Editing a helical minibinder against cytochrome b5

The target is cytochrome b5 from leotiomyceta fungi, possibly just one domain of the protein.

Target sequence: MADAKEFTFQEVSAHNTKKDLYMVIHDKVYDCTSFVDEHPGGEEVLLDVGGQDGTEAFEDVGHSDEAREILDGLLVGKLKRMVRRQITKSKSHDNSFSH

Starting binder, 92 residues: SLAAAEAKLEEIKEEFVKDLDEILAKIDELKAAGELSKEKLEELKEEAIKIYKDKRAKVEEIFKKYPASRKEFIAKYAGIILGYLLKIWAAQ

This is the structural model for those sequences.
Amino acid sequence: MADAKEFTFQEVSAHNTKKDLYMVIHDKVYDCTSFVDEHPGGEEVLLDVGGQDGTEAFEDVGHSDEAREILDGLLVGKLKRMVRRQITKSKSHDNSFSH
Amino acid sequence: SLAAAEAKLEEIKEEFVKDLDEILAKIDELKAAGELSKEKLEELKEEAIKIYKDKRAKVEEIFKKYPASRKEFIAKYAGIILGYLLKIWAAQ
Repeated sequence: MADAKEFTFQEVSAHNTKKDLYMVIHDKVYDCTSFVDEHPGGEEVLLDVGGQDGTEAFEDVGHSDEAREILDGLLVGKLKRMVRRQITKSKSHDNSFSH
Repeated sequence: SLAAAEAKLEEIKEEFVKDLDEILAKIDELKAAGELSKEKLEELKEEAIKIYKDKRAKVEEIFKKYPASRKEFIAKYAGIILGYLLKIWAAQ
């Protein structure tokens, strides 16, 4: 895949239907629409987590390499929120210019 | 009170995780014995989803007065069951 598309959290949140369902795990954005097809009785589960950050819940369960591989096949991009943290770190670290 | 609701949620979460772990253990046992059929696996997936729906209904009731918290905690439970369904998917 060329460059990973970047999404705002607002953009991810708009994808919250059975036909168009995204979620975020570890700042990666996944299209989980095909997961609905794999688990026909589980549509409510996906709608409840759709358009949201599932990182904490996913980590609470623990994951296998196989589950990670399934998720990698659903990857559509990454979340932009890392930019703010990078900026804060740079400013705080070098503020001693006026000793 | 919101603090009381959150304490009850933690109790429900512990039961939820325990029930789902039992399903995974059953799958592992059947797989190791060479007895995990597609039909049995689907049956266990349906059981896991029913457990989620039961706990989801309890969360909705407990957080009836706190709609923002209700949605947040339902999403956490949905994330947990999603992780279990992925493990089940990977086990087939």

All structures here are computed, and every verdict on binding is a prediction from a modeled interface, not a measurement.

The binder leads with its third helix. There, L82, L85, L86 and W89 gather around target F35, in a hydrophobic patch that includes M23, L46, F58 and L71. From the second helix, Y52 rests on target V45, and R56 forms salt bridges with target E44 and D48. Every edit is to the binder, and each mutant is compared with the working design, the best one so far.

Mutant 1. Y52->V with A90->E is expected to lower affinity for the target. No reliable pose emerges, so explanations are guesses. Valine cannot keep the tyrosine's hydrogen bond to target D48, and glutamate puts a negative charge where alanine touched the acidic target E66. Neither edit is kept.

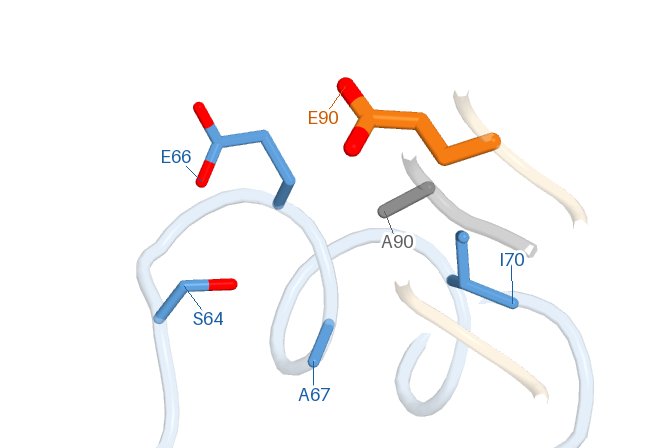
A90->E near target S64, E66, A67 and I70, with the old side chain gray, the new one orange and target residues blue. In every panel, a dashed line is a polar contact in that particular model; some don't hold up in repeat predictions, and the text doesn't count them.

Mutant 2. The way I see it, K71->L with A90->H is a predicted loss for binding. Again the model finds no convincing pose. K71 only grazed target Q52, so I suspect that position 90 has little room, though neither mutant tests it alone. Both edits are dropped.

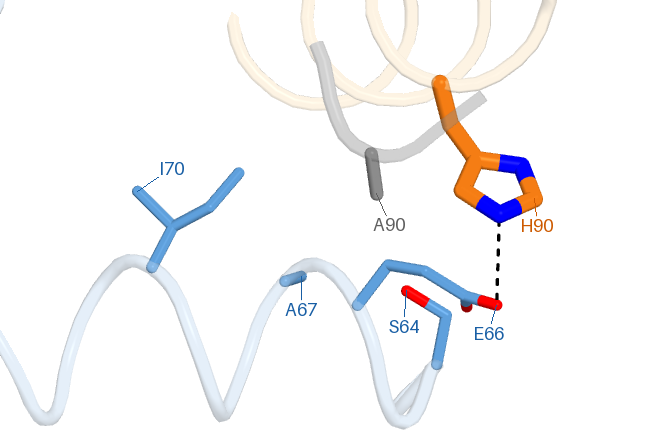
A90->H near target S64, E66, A67 and I70.

Mutant 3. Predicted binding with L82->F and K87->E improves. On the third helix, phenylalanine keeps the leucine's contacts with target M23, F35 and L46 and extends to C32, F58 and L71. Glutamate trades the lysine's hydrogen bond to the target V61 backbone for bonds to the side chain and backbone of target S64. Fuller packing, better polar pairing or both could be responsible, and both edits enter the working design.

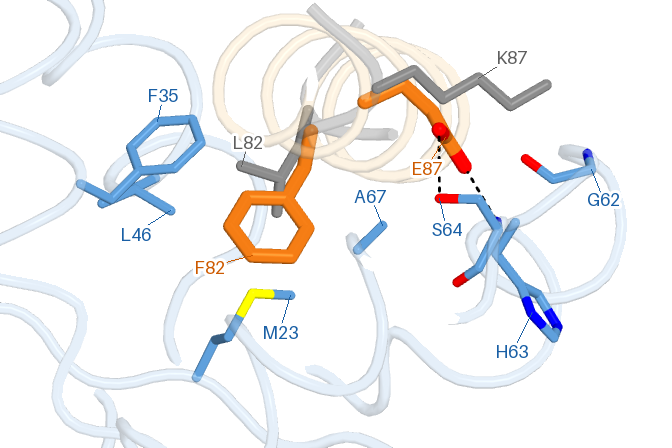
L82->F and K87->E with target M23, F35, L46, G62, H63, S64 and A67.

Mutant 4. Y52->M in the binder is expected to raise affinity. Methionine stays on target V45 but gives up the hydrogen bond to target D48, so that bond appears dispensable. Binder K53 gains a backbone bond to target G41 while losing its salt bridge to E44. A flexible side chain may let the second helix settle better. M52 is carried forward.

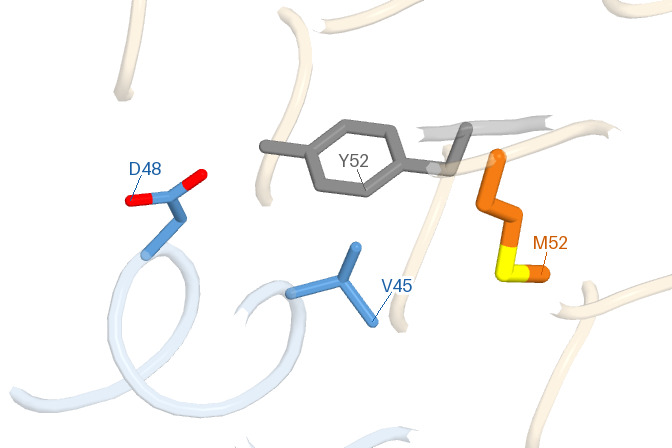
Y52->M beside target V45 and D48.

Mutant 5. I read F82->I as a non-event for predicted binding. Isoleucine retains target M23, F35 and V49 but no longer reaches I25, C32, F58 or L71. The contacts do not explain why this costs so little, though the ring is evidently not essential. F82 stays.

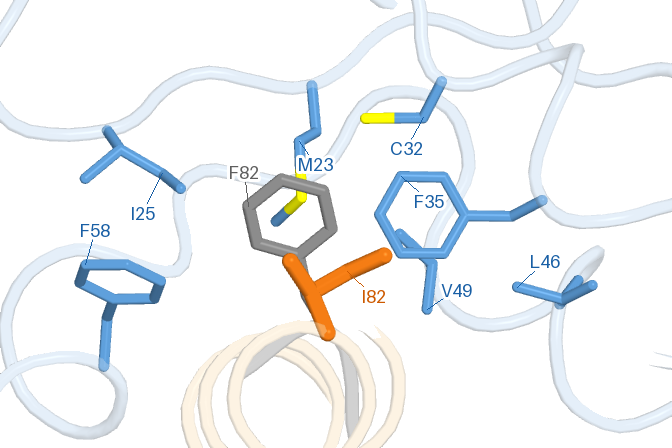
F82->I among target M23, I25, C32, F35, L46, V49 and F58.

Mutant 6. Modeled binding with K45->E, A75->I and I80->S worsens sharply, and no pose is trustworthy. K45 had donated a hydrogen bond to the backbone of target E38, which glutamate cannot do. Isoleucine adds bulk near target G54, and serine removes a hydrophobic side chain from target A57. Any of these could hurt, and all are discarded.

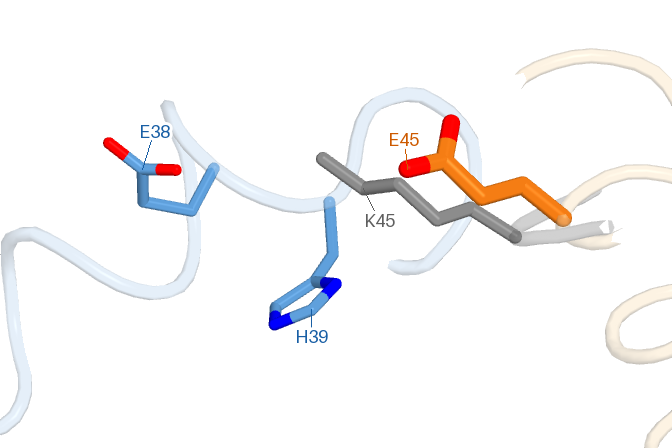
K45->E near target E38 and H39, with the mutant laid onto the earlier design's pose.

Mutant 7. K13->M is expected to strengthen binding. This first-helix lysine paired with target D60 in the starting model, but here neither it nor methionine holds a steady contact. Elsewhere, binder F82 picks up target L46 and binder I74 picks up Q52, while two backbone hydrogen bonds disappear. The cause is unclear, but M13 joins the working design.

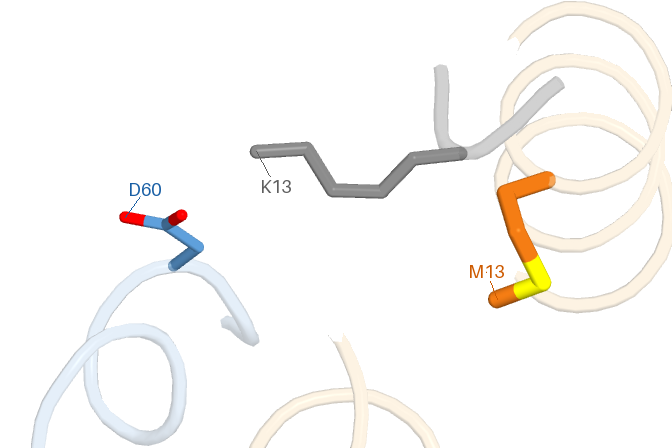
K13->M shown with target D60.

Mutant 8. To my eye, I74->V, F82->Y and Y84->F add up to a predicted loss. Tyrosine at 82 leaves target I25, C32, F35, L46 and L71 and bonds to the backbone of V49 and Q52. Its hydroxyl may be drawing the ring out of the hydrophobic patch. However, V74 also loses target D48 and F84 only brushes target V61, so the blame cannot be assigned. None is kept.

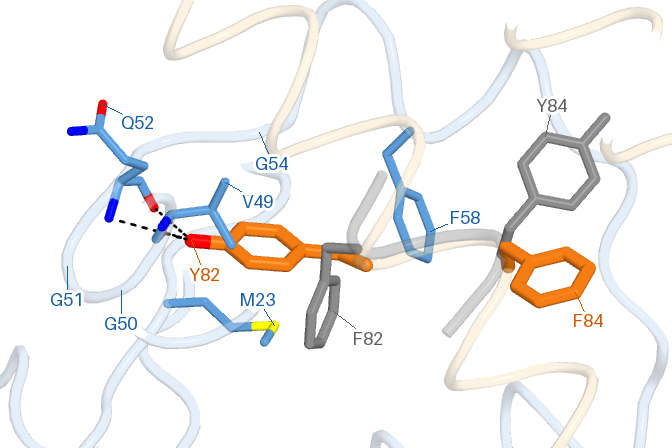
F82->Y and Y84->F with target M23, V49, G50, G51, Q52, G54 and F58.

Mutant 9. Computed binding with I74->L, I80->L and W89->R improves. The leucines keep contacts with target Q52 and A57. Arginine, near the end of the third helix, still lies against target F35 and I70, as tryptophan did, and adds a salt bridge to E38 and hydrogen bonds to S34. A long chain with a positive tip plausibly suits this border between greasy and acidic surface, though it is not tested alone. All three edits are adopted.

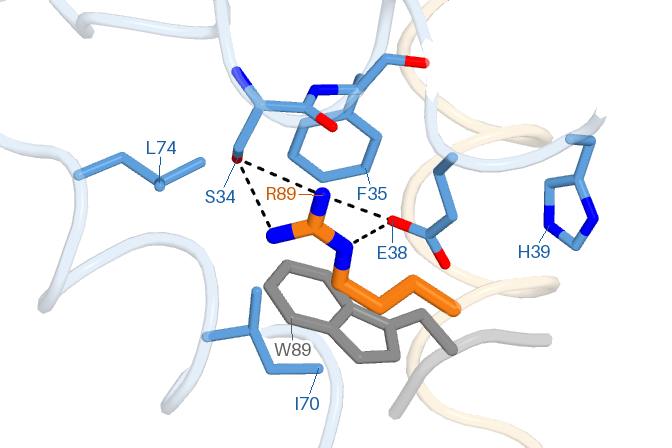
W89->R among target S34, F35, E38, H39, I70 and L74.

Mutant 10. M13->K in the binder is expected to lower affinity substantially. Lysine regains its salt bridge to target D60, while binder R56 loses packing against target E44 and binder R89 loses it against E38. These shifts hardly account for so large a drop, but they show that a new salt bridge guarantees nothing. M13 remains.

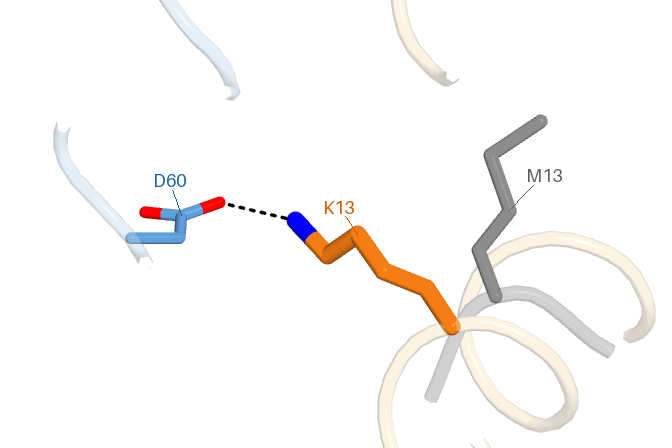
M13->K shown with target D60.

Mutant 11. As I see it, G83->W is a large predicted loss. This third-helix glycine sits just short of target F58, V61 and H63. Tryptophan touches all three, plus A67 and R68, but binder F82 and L86 both lose F58, and binder E87 loses its hydrogen bond to H63. The ring probably wedges its neighbors away from their partners, and it is rejected.

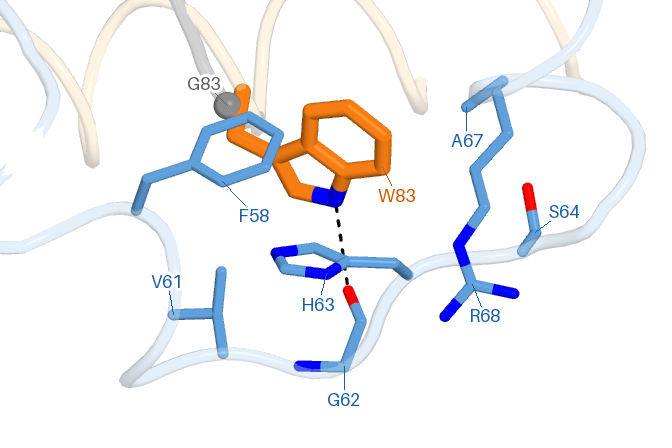
G83->W among target F58, V61, G62, H63, S64, A67 and R68.

Mutant 12. Predicted binding with G83->V worsens. Valine also presses on target F58, V61 and H63, and binder F82 again loses F58. The penalty is smaller than for tryptophan, consistent with a tight spot where more bulk costs more. Glycine stays.

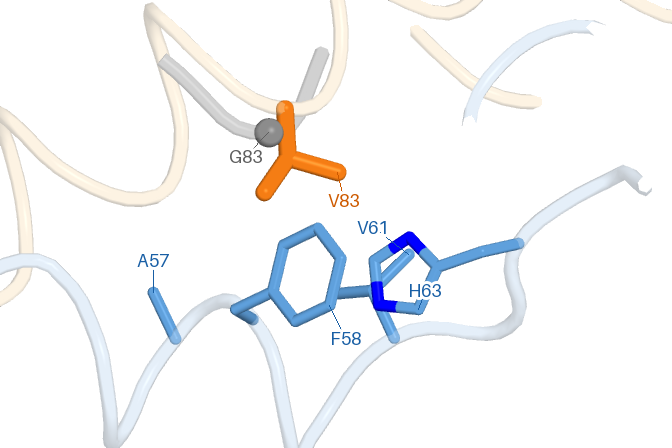
G83->V beside target A57, F58, V61 and H63.

Mutant 13. I49->E, E60->N and R89->W together are expected to weaken binding greatly. Asparagine removes a like-charge pairing with target D48, which ought to help. But position 49 shifts from target H39 to G41 and brings a negative charge to an acidic region, while tryptophan forfeits the arginine's bonds to target S34 and E38. This fits a preference for R89 without proving it. The working design is unchanged.

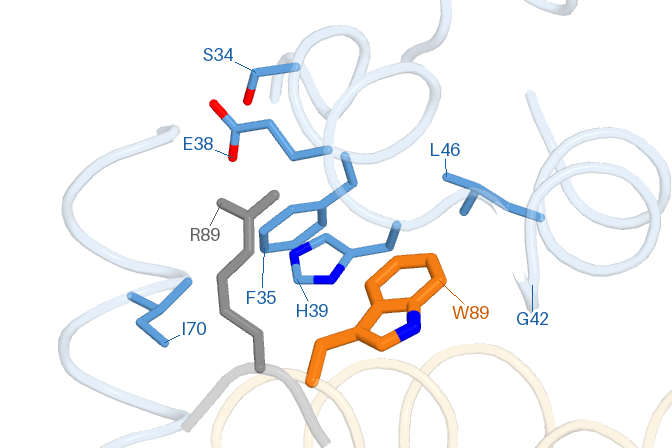
R89->W among target S34, F35, E38, H39, G42, L46 and I70.

Mutant 14. I count M13->K, A75->K and I81->V as a non-event for predicted binding. K13 pairs with target D60, K75 skims target D53 and G54 as alanine did, and V81 keeps target V45 and V49 but loses L46. Since M13->K alone fares so badly, either the other edits compensate or its effect is unreliable. Nothing is carried forward.

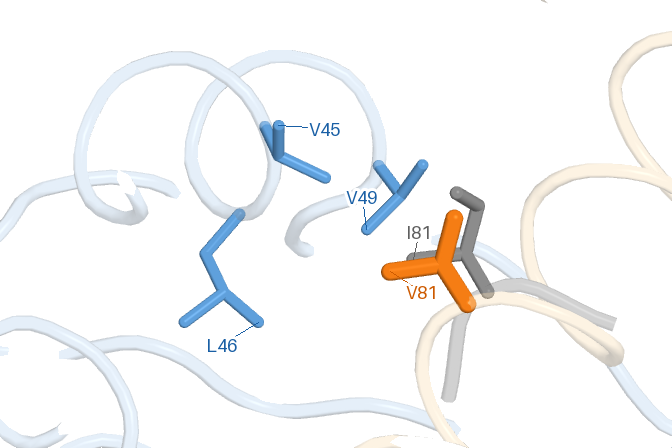
I81->V beside target V45, L46 and V49.

Mutant 15. Modeled binding with M52->I, K76->R and Y84->M worsens markedly. Isoleucine still touches target V45, but R76 largely lets go of target A57, and M84 fails to hold V61 as tyrosine did. Binder R56 also loses packing against target D48. Several small losses may be adding up, and the set is dropped.

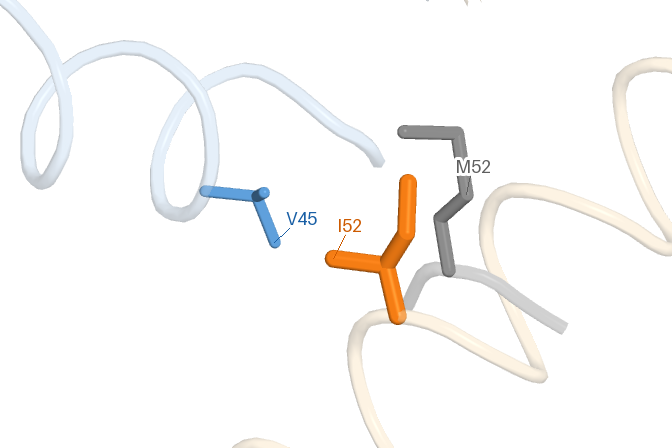
M52->I beside target V45.

Mutant 16. G79->P, Y84->V and L86->I are expected to lower affinity considerably. Proline touches target G54 and A57 but tends to distort a helix. V84 scarcely reaches target V61, and I86 loses target F58 and L71. The whole pose shifts, with binder M52 and R56 losing their packing contacts. No single cause can be isolated, and none of these edits is kept.

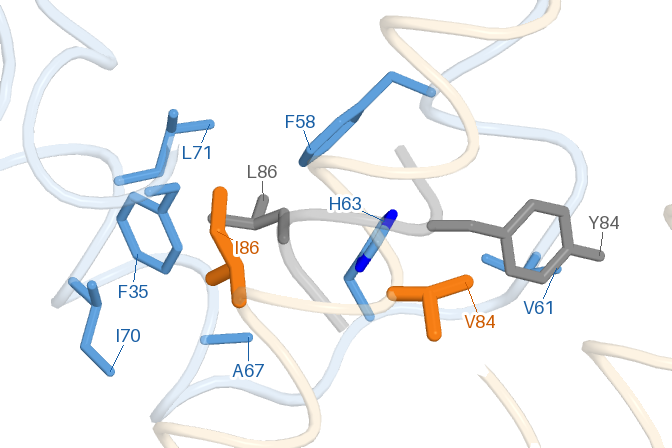
L86->I and Y84->V with target F35, F58, V61, H63, A67, I70 and L71.

The best design overall is mutant 9, which carries K13->M, Y52->M, I74->L, I80->L, L82->F, K87->E and W89->R. Its modeled interface is confident, and it is predicted to bind far better than the start.

Final sequence: SLAAAEAKLEEIMEEFVKDLDEILAKIDELKAAGELSKEKLEELKEEAIKIMKDKRAKVEEIFKKYPASRKEFLAKYAGLIFGYLLEIRAAQ

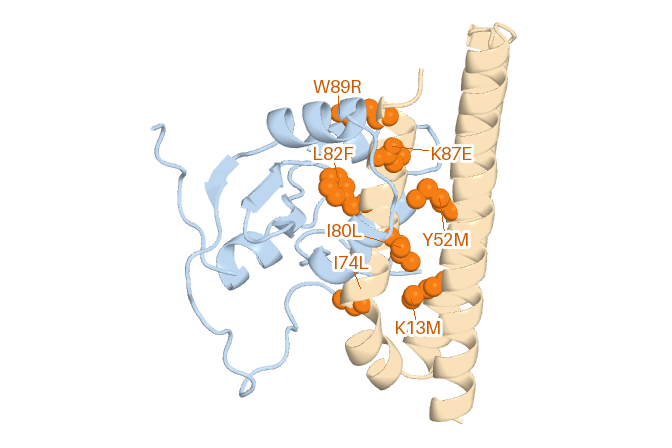
The final complex, with the target pale blue, the binder pale orange and side chains that differ from the start as orange spheres.

The predictions favor a hydrophobic third-helix face, with binder I81, F82, L85 and L86 covering the patch around target F35, L46 and F58. Position 82 accepts phenylalanine or isoleucine. On the second helix, methionine at 52 is preferred to tyrosine against target V45, and R56 pairs with target D48. At the rim, the favored combinations place binder E87 by target H63 and S64, and binder R89 by target S34 and E38. Methionine at 13 is also favored, for no clear structural reason.

The clearest thing to avoid is bulk at binder position 83, where glycine beats both replacements. Evidence from combined edits argues more tentatively for keeping A90 small, retaining Y84 against target V61, and avoiding tyrosine at 82, proline at 79 and new acidic residues at 45 or 49.